# Minibinder variants against a bacterial DNA (cytosine-5-)-methyltransferase

The target was a bacterial DNA (cytosine-5-)-methyltransferase, possibly a single domain of it.

Target sequence: MKNFDPNTMRPRDNSVIRSVVSLFSGCGGLDLGFCGGFRFLGRDYERLPFSVVWASDLNVAACETYQHNLKHPIICGDIWEQLDKLPVHADVVIGGFPCQDVSVNGKGQAENGERTILYKAMIEAIRRLRPVAFVAENVKGLVSRKTFHQRLTEDFHALEDYKISQRVYMAANYGVPQKRERLFIVGMRGKKPFEHPAPSSPEWVTAGEALRDLESRSEDPKFSHIWSKAAASPDQGSRRLKKDAPATTIRAEHHGNTQWHYSLERRISLREAARLQSFPDDFVFSSGMRETERQIGNAVPPVLAWHIASALRDQIT

Starting minibinder: MKKYSQEEIKKEFEEFVKASGAKNADEIRQAILLQLFNAKTPEDRHFFYSLYYFFHTQYEKYLKER

Computed backbone of the complex, before any changes:
Amino acid sequence: MKNFDPNTMRPRDNSVIRSVVSLFSGCGGLDLGFCGGFRFLGRDYERLPFSVVWASDLNVAACETYQHNLKHPIICGDIWEQLDKLPVHADVVIGGFPCQDVSVNGKGQAENGERTILYKAMIEAIRRLRPVAFVAENVKGLVSRKTFHQRLTEDFHALEDYKISQRVYMAANYGVPQKRERLFIVGMRGKKPFEHPAPSSPEWVTAGEALRDLESRSEDPKFSHIWSKAAASPDQGSRRLKKDAPATTIRAEHHGNTQWHYSLERRISLREAARLQSFPDDFVFSSGMRETERQIGNAVPPVLAWHIASALRDQIT
Amino acid sequence: MKKYSQEEIKKEFEEFVKASGAKNADEIRQAILLQLFNAKTPEDRHFFYSLYYFFHTQYEKYLKER
Repeated sequence: MKNFDPNTMRPRDNSVIRSVVSLFSGCGGLDLGFCGGFRFLGRDYERLPFSVVWASDLNVAACETYQHNLKHPIICGDIWEQLDKLPVHADVVIGGFPCQDVSVNGKGQAENGERTILYKAMIEAIRRLRPVAFVAENVKGLVSRKTFHQRLTEDFHALEDYKISQRVYMAANYGVPQKRERLFIVGMRGKKPFEHPAPSSPEWVTAGEALRDLESRSEDPKFSHIWSKAAASPDQGSRRLKKDAPATTIRAEHHGNTQWHYSLERRISLREAARLQSFPDDFVFSSGMRETERQIGNAVPPVLAWHIASALRDQIT
Repeated sequence: MKKYSQEEIKKEFEEFVKASGAKNADEIRQAILLQLFNAKTPEDRHFFYSLYYFFHTQYEKYLKER
């Protein structure tokens, strides 16, 4: 039987802790940003008053990475089978639903059934949980898929009592050393839509600034400082990072064509890719190389997520 | 990780609520979330997740059945 200290059971400053349900959580980049309490490139990103109380992803290896780093349970399985296990209440719902290449008919309906469209699972979770806010993420290219994007937008706007706003973020504008664009769809229950945070970084962080201290570091598998030894392709120069610019987009699916280091005759390491995605160095990847590449490439950059979460903290009551 | 029976977790929840001084569902939720927010060990996180689950699935239902 636990002994409870009453003096630790009330907020000292009247702050409210917000419960979070996380869907499509992956290795936890978005979730790490919402939690805060990490250091990246010499800067502290303060703890935010969010507590993830429920998380789900389909990929077993990603769930293992998630649980190791975020230190709370995650359910590995099909989201549609997990909806009945949601808590009764959550203050915030977050999720980076997969980019789907789902065929739709002329009425915008999925040809294989509505349950194959994964953002609809997020909408169903929102309907059940009635959060004060939700944050959905996808690739920028979604906005170019006109019919699908229109249907998705209509479905989010059909959520009662939510003010919806969308923005494509350039991660480099927020201290992430990468030219990465991502769509965010934010819903606020109440009178005002979410006011997206202004760029926090007047100058972009370069690949050189992010990676310079690793130039002389030997391979270290325990640190994930390991890289592919595959032979260089004829178009290697077009994939080489530029030292004085942010990195090009880190992709989950690159078929062995990972970016080359800006000055060394090797591909970037998994640790270098994680830094370009703004993961702190104490974030542990325990999967094999290709699975770790997928986890890193699929993630929302934690620093970008932190800026969005910080703005949300200031705007929810 | 210890698996809590329904009877065990209900007893721990009732003692938690008493110790917290919480007077309503919102205060109980905040007390549990604060413990989760401050948890230092996996064992403590697991325990307070179990309390959170009990609160949201069983306690609110129990009160409505009174």

All structures and binding effects here are computational predictions that only experiments could confirm.

## 1. F37Q, P42L, Y53H

In binder helix 2, F37 packed against target I17, R47 and L48. P42 and Y53, in helix 3, had no stable target contacts. Predicted affinity rose, and this variant became the working design.

Q37 kept a backbone hydrogen bond to target R47 and bonded to the backbone of L48 and F50, which probably favored an amide over a ring. L42 reached target Q67 and K71 through P73, while H53 remained unengaged. Either new set of contacts could have contributed.

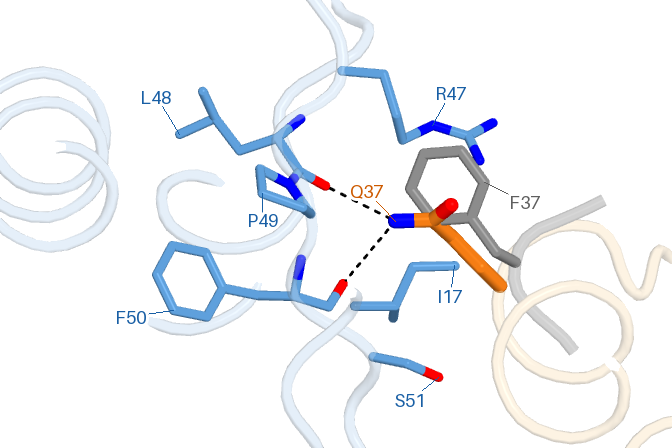
F37Q near target I17, R47, L48 and F50, with the old side chain gray, the new one orange and target residues blue. These views use one predicted model apiece and draw its polar contacts as dashes; a bond that most other predictions lack is treated as absent in the text.

## 2. F16K, A31F

Binder F16, in helix 1, rested on target F4 and M9, while A31, in helix 2, only grazed M9. The pair was predicted to be severely damaging.

K16 retained only target F4, and F31 packed on both F4 and M9. Binder S20 lost its backbone hydrogen bond to target R10. A charge beside this nonpolar patch, crowding by the new ring, or both may have been responsible.

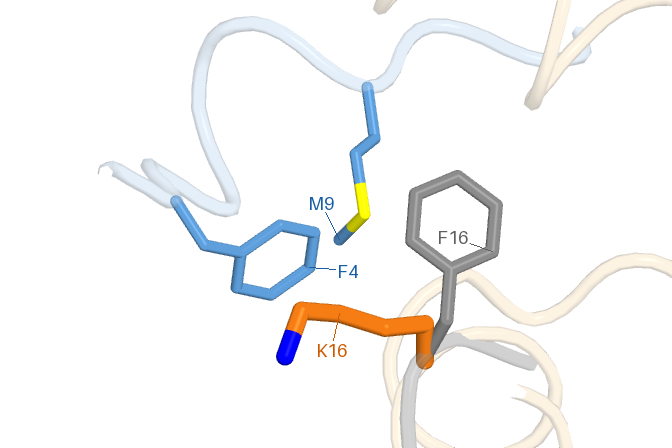
F16K beside target F4 and M9.

## 3. E12N, F16L, H46N

Binder E12, in helix 1, lay against target M1, and F16 against target F4 and M9. H46, in helix 3, had no consistent partner. The variant ranked better and replaced the working design.

N12 added a hydrogen bond to the target K2 backbone, L16 kept nonpolar contact with F4, and N46 remained free. A closer fit to the target's N-terminal segment was a plausible explanation, although no mutation was isolated.

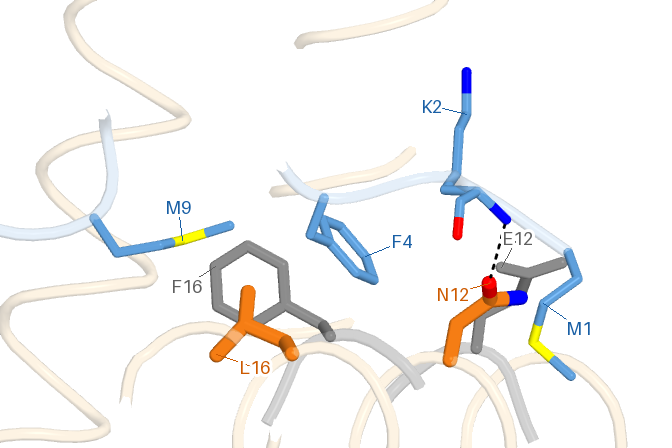
E12N and F16L with target M1, K2, F4 and M9.

## 4. R29W, A31L, Q37E

In binder helix 2, R29 hydrogen-bonded to target S19 and H89 and formed a salt bridge with D91. A31 brushed target M9, and Q37 bonded to the backbone of target L48 and F50. Predicted affinity fell sharply, and no reliable binding mode emerged.

Glutamate cannot donate hydrogen bonds to backbone carbonyls as glutamine can, and tryptophan cannot form a salt bridge. These losses, or added bulk at position 31, might have explained the result.

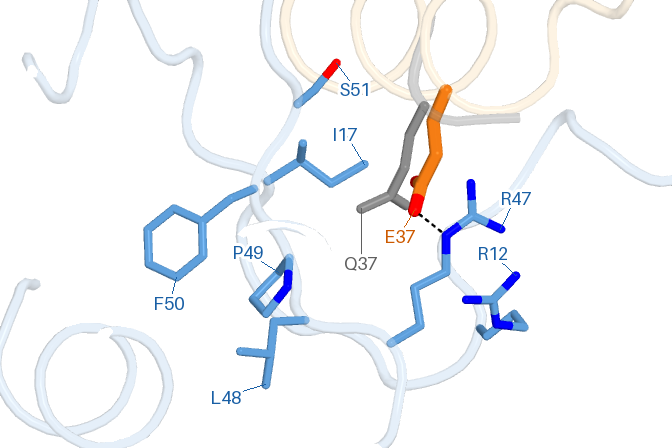
Q37E with target R47, L48 and F50.

## 5. Q30V, L33F

Binder Q30, in helix 2, packed on target V16 and I17 and hydrogen-bonded to the I17 backbone. One turn away, L33 contacted target I17 and S19. This variant ranked far worse and could not be placed confidently on the target.

Valine offered no side-chain hydrogen bond, and a rigid phenyl ring may have fitted poorly where leucine had sat.

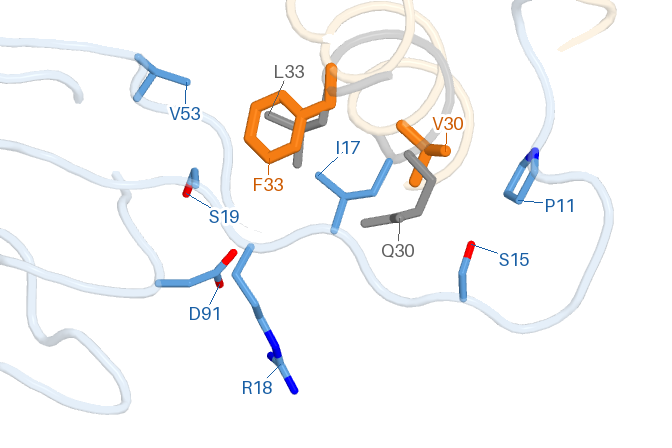
L33F and Q30V near target I17, R18 and S19.

## 6. S20T, A31P, R45L

Binder S20, in helix 1, touched target M9 and bonded through its backbone to R10. A31 skimmed target M9, while R45, in helix 3, bonded to the target K71 backbone and packed on H72. The combination was predicted to be highly damaging, leaving the complex uncertain.

Proline could have disrupted helix 2, though branching at position 20 or the loss of charge at 45 could also have mattered.

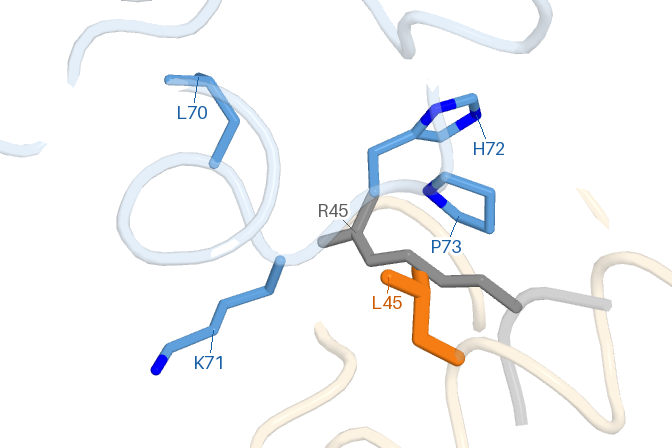
R45L beside target L70, K71, H72 and P73.

## 7. Q30T, R45D, Y49W

Binder Q30 and R45 hydrogen-bonded to the target backbone at I17 and K71, respectively. Y49, in helix 3, packed against target V53 and P87. A steep fall in predicted affinity followed, with no dependable pose.

Threonine was probably too short to replace the glutamine, aspartate reversed the charge at 45, and tryptophan may have overfilled the space at 49.

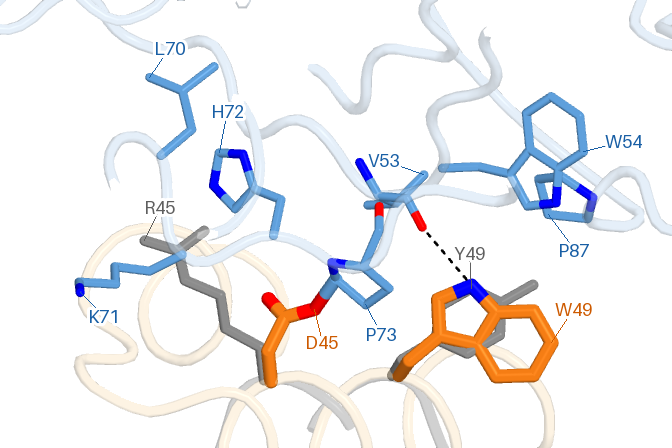
R45D and Y49W with target V53, K71, H72 and P87.

## 8. A19I, A31Y, L33V

Binder A19, in helix 1, touched target F4, A31 lay at the edge of target M9, and L33 rested on target I17 and S19. The variant ranked much worse, and its position on the target was unresolved.

Enlarging both alanines may have crowded the target's N-terminal segment, while valine may have fallen short of the surface that leucine covered.

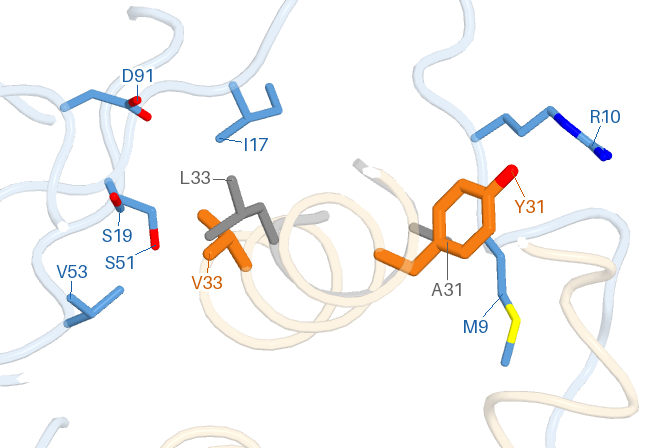
L33V and A31Y with target M9, I17 and S19.

## 9. L33V, Q35V, D44R

Binder L33 packed on target I17 and S19. Q35, also in helix 2, bonded to the target T8 backbone and touched M9. D44, in helix 3, formed a salt bridge with target K2. Predicted affinity fell markedly, and no credible complex was obtained.

The valines, which suit helices poorly, shortened the side chain at 33 and removed the amide at 35. Arginine may also have repelled target K2.

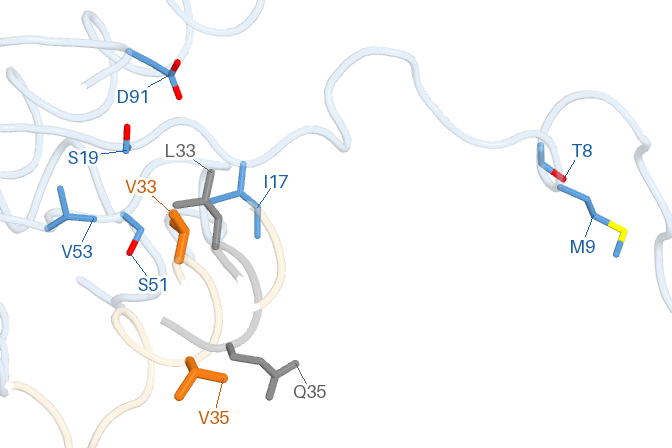
L33V and Q35V near target T8, M9, I17 and S19.

## 10. N12E, L16F, H56Y

Two mutations restored starting residues: binder N12 had touched target M1 and bonded to the K2 backbone, and L16 had packed on target F4. H56, in helix 3, contacted target V88 and H89. The variant ranked worse.

E12 lost the backbone bond, F16 regained target M9, and Y56 kept the histidine's partners. The result was consistent with a benefit from N12 or L16, but a cost from Y56 could not be excluded.

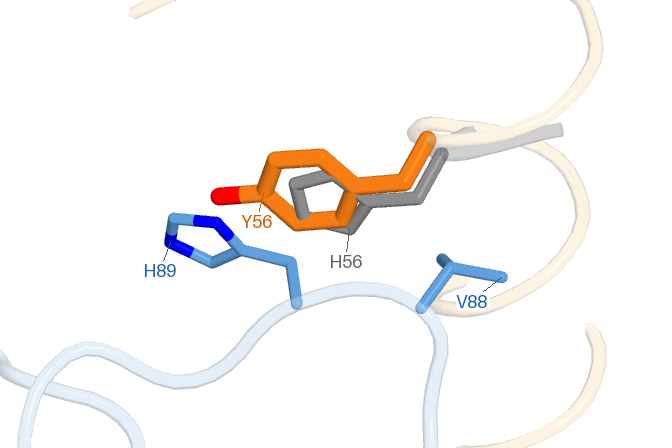
H56Y beside target V88 and H89.

## 11. S20W, L33Q, L36A

Binder S20 engaged target M9 and R10, L33 covered target I17 and S19, and L36, in helix 2, lightly touched target S51 and V53. Together the mutations were predicted to be strongly damaging, with no trustworthy binding geometry.

Tryptophan may have been too large for position 20, and replacing both leucines stripped nonpolar surface from the helix facing the target's strands.

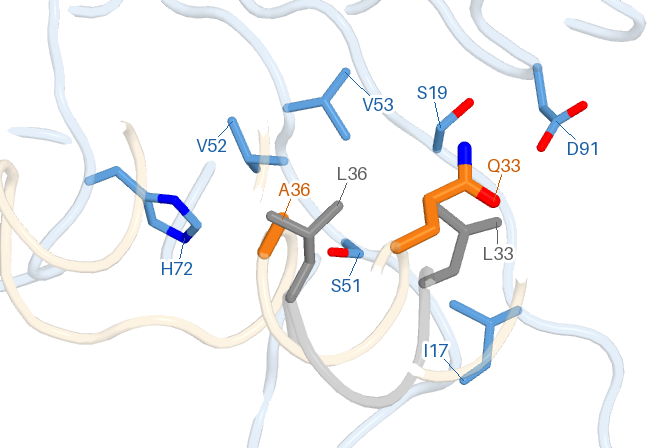
L33Q and L36A near target I17, S19, S51 and V53, with the variant superimposed on the earlier design's pose.

## 12. R45K, Y49V

Binder R45 bonded to the target K71 backbone and leaned on H72, while Y49 packed on target V53 and P87. The pair was predicted to be advantageous and was carried into the working design.

K45 packed on target K71 and H72 without the hydrogen bond, and V49 touched V53 and H72. Binder M1 and N46 reached target P73, and binder Y52 gained a hydrogen bond to target H89, although binder R29 lost its polar contacts. Smaller side chains may have let helix 3 settle closer.

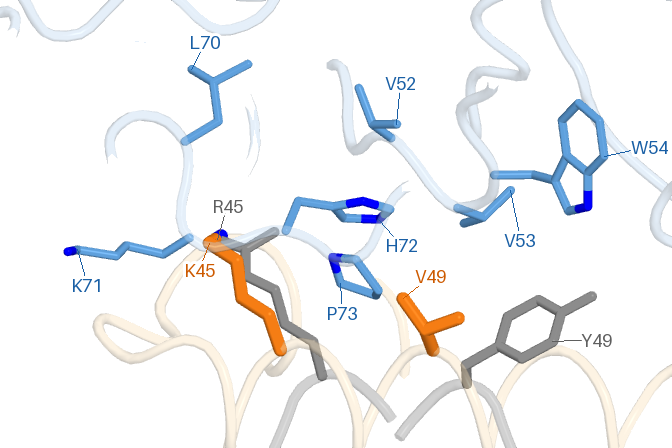
R45K and Y49V with target V53, K71, H72 and P73.

## 13. K11R, D44E

Binder K11, in helix 1, lay against target M1, and D44 paired with target K2. Both mutations together were predicted to be tolerated, with essentially no change in rank, and the working design was retained.

R11 still touched target M1, but E44 had no lasting contact, suggesting that the salt bridge contributed little.

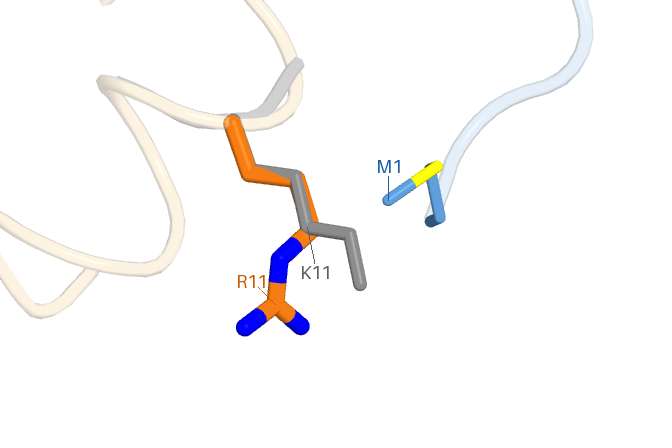
K11R beside target M1.

## 14. K11A, L42A, H56I

Binder K11 touched target M1, L42 spanned target Q67 and K71 through P73, and H56 packed on target H89. Predicted affinity was about unchanged, and the mutations were not adopted.

A11 kept its contact, A42 only grazed target K71, and I56 shifted to target V88. Binder Y52 lost its bonds to target H89, while binder R29 regained its salt bridge with target D91. The packing by L42 therefore seemed dispensable, unless gains elsewhere masked its loss.

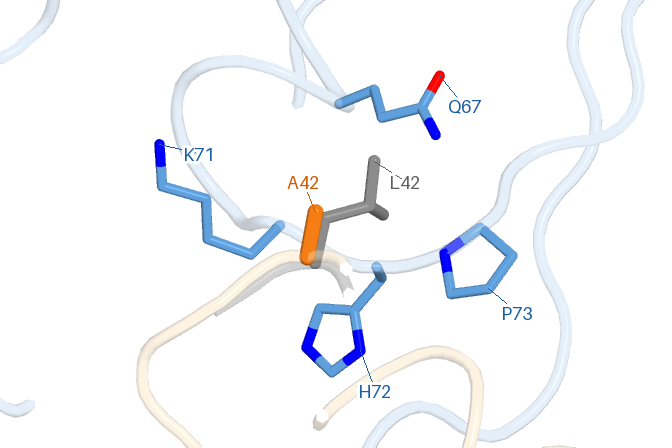
L42A with target Q67, K71, H72 and P73.

## Final design and target preferences

Variant 12 was the best design, carrying E12N, F16L, F37Q, P42L, R45K, H46N, Y49V and Y53H. It ranked far better than the start and had a confidently modelled interface.

Final sequence: MKKYSQEEIKKNFEELVKASGAKNADEIRQAILLQLQNAKTLEDKNFFVSLYHFFHTQYEKYLKER

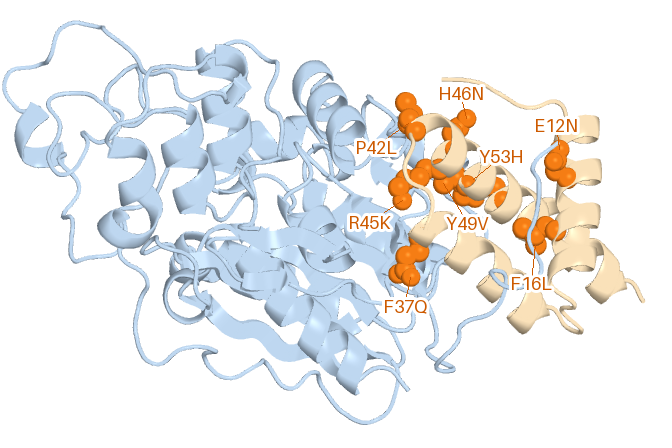
The final complex, with the target pale blue, the binder pale orange and side chains differing from the start as orange spheres.

Because mutations were always combined, preferences at single positions remained inferences. The predictions favored nonpolar binder residues against target F4 and M9, supplied by L16, F47 and F48, with small residues at 19, 20 and 31. Along helix 2, they favored L33 and L34 against target I17. Amides at binder positions 12, 30, 35 and 37 bonded to the target backbone at K2, I17, T8 and L48, respectively. In helix 3, the favored arrangement placed lysine at 45 against target K71 and H72, compact valine at 49 against target V53, and Y52 within bonding distance of target S19 and H89. Binder positions 11, 42, 44 and 56 accepted some substitution.

The predictions argued against lysine at binder position 16, bulk or proline at 31, replacing Q30 or L33, and acidic residues at 37 or 45, all of which appeared only in variants that ranked far worse.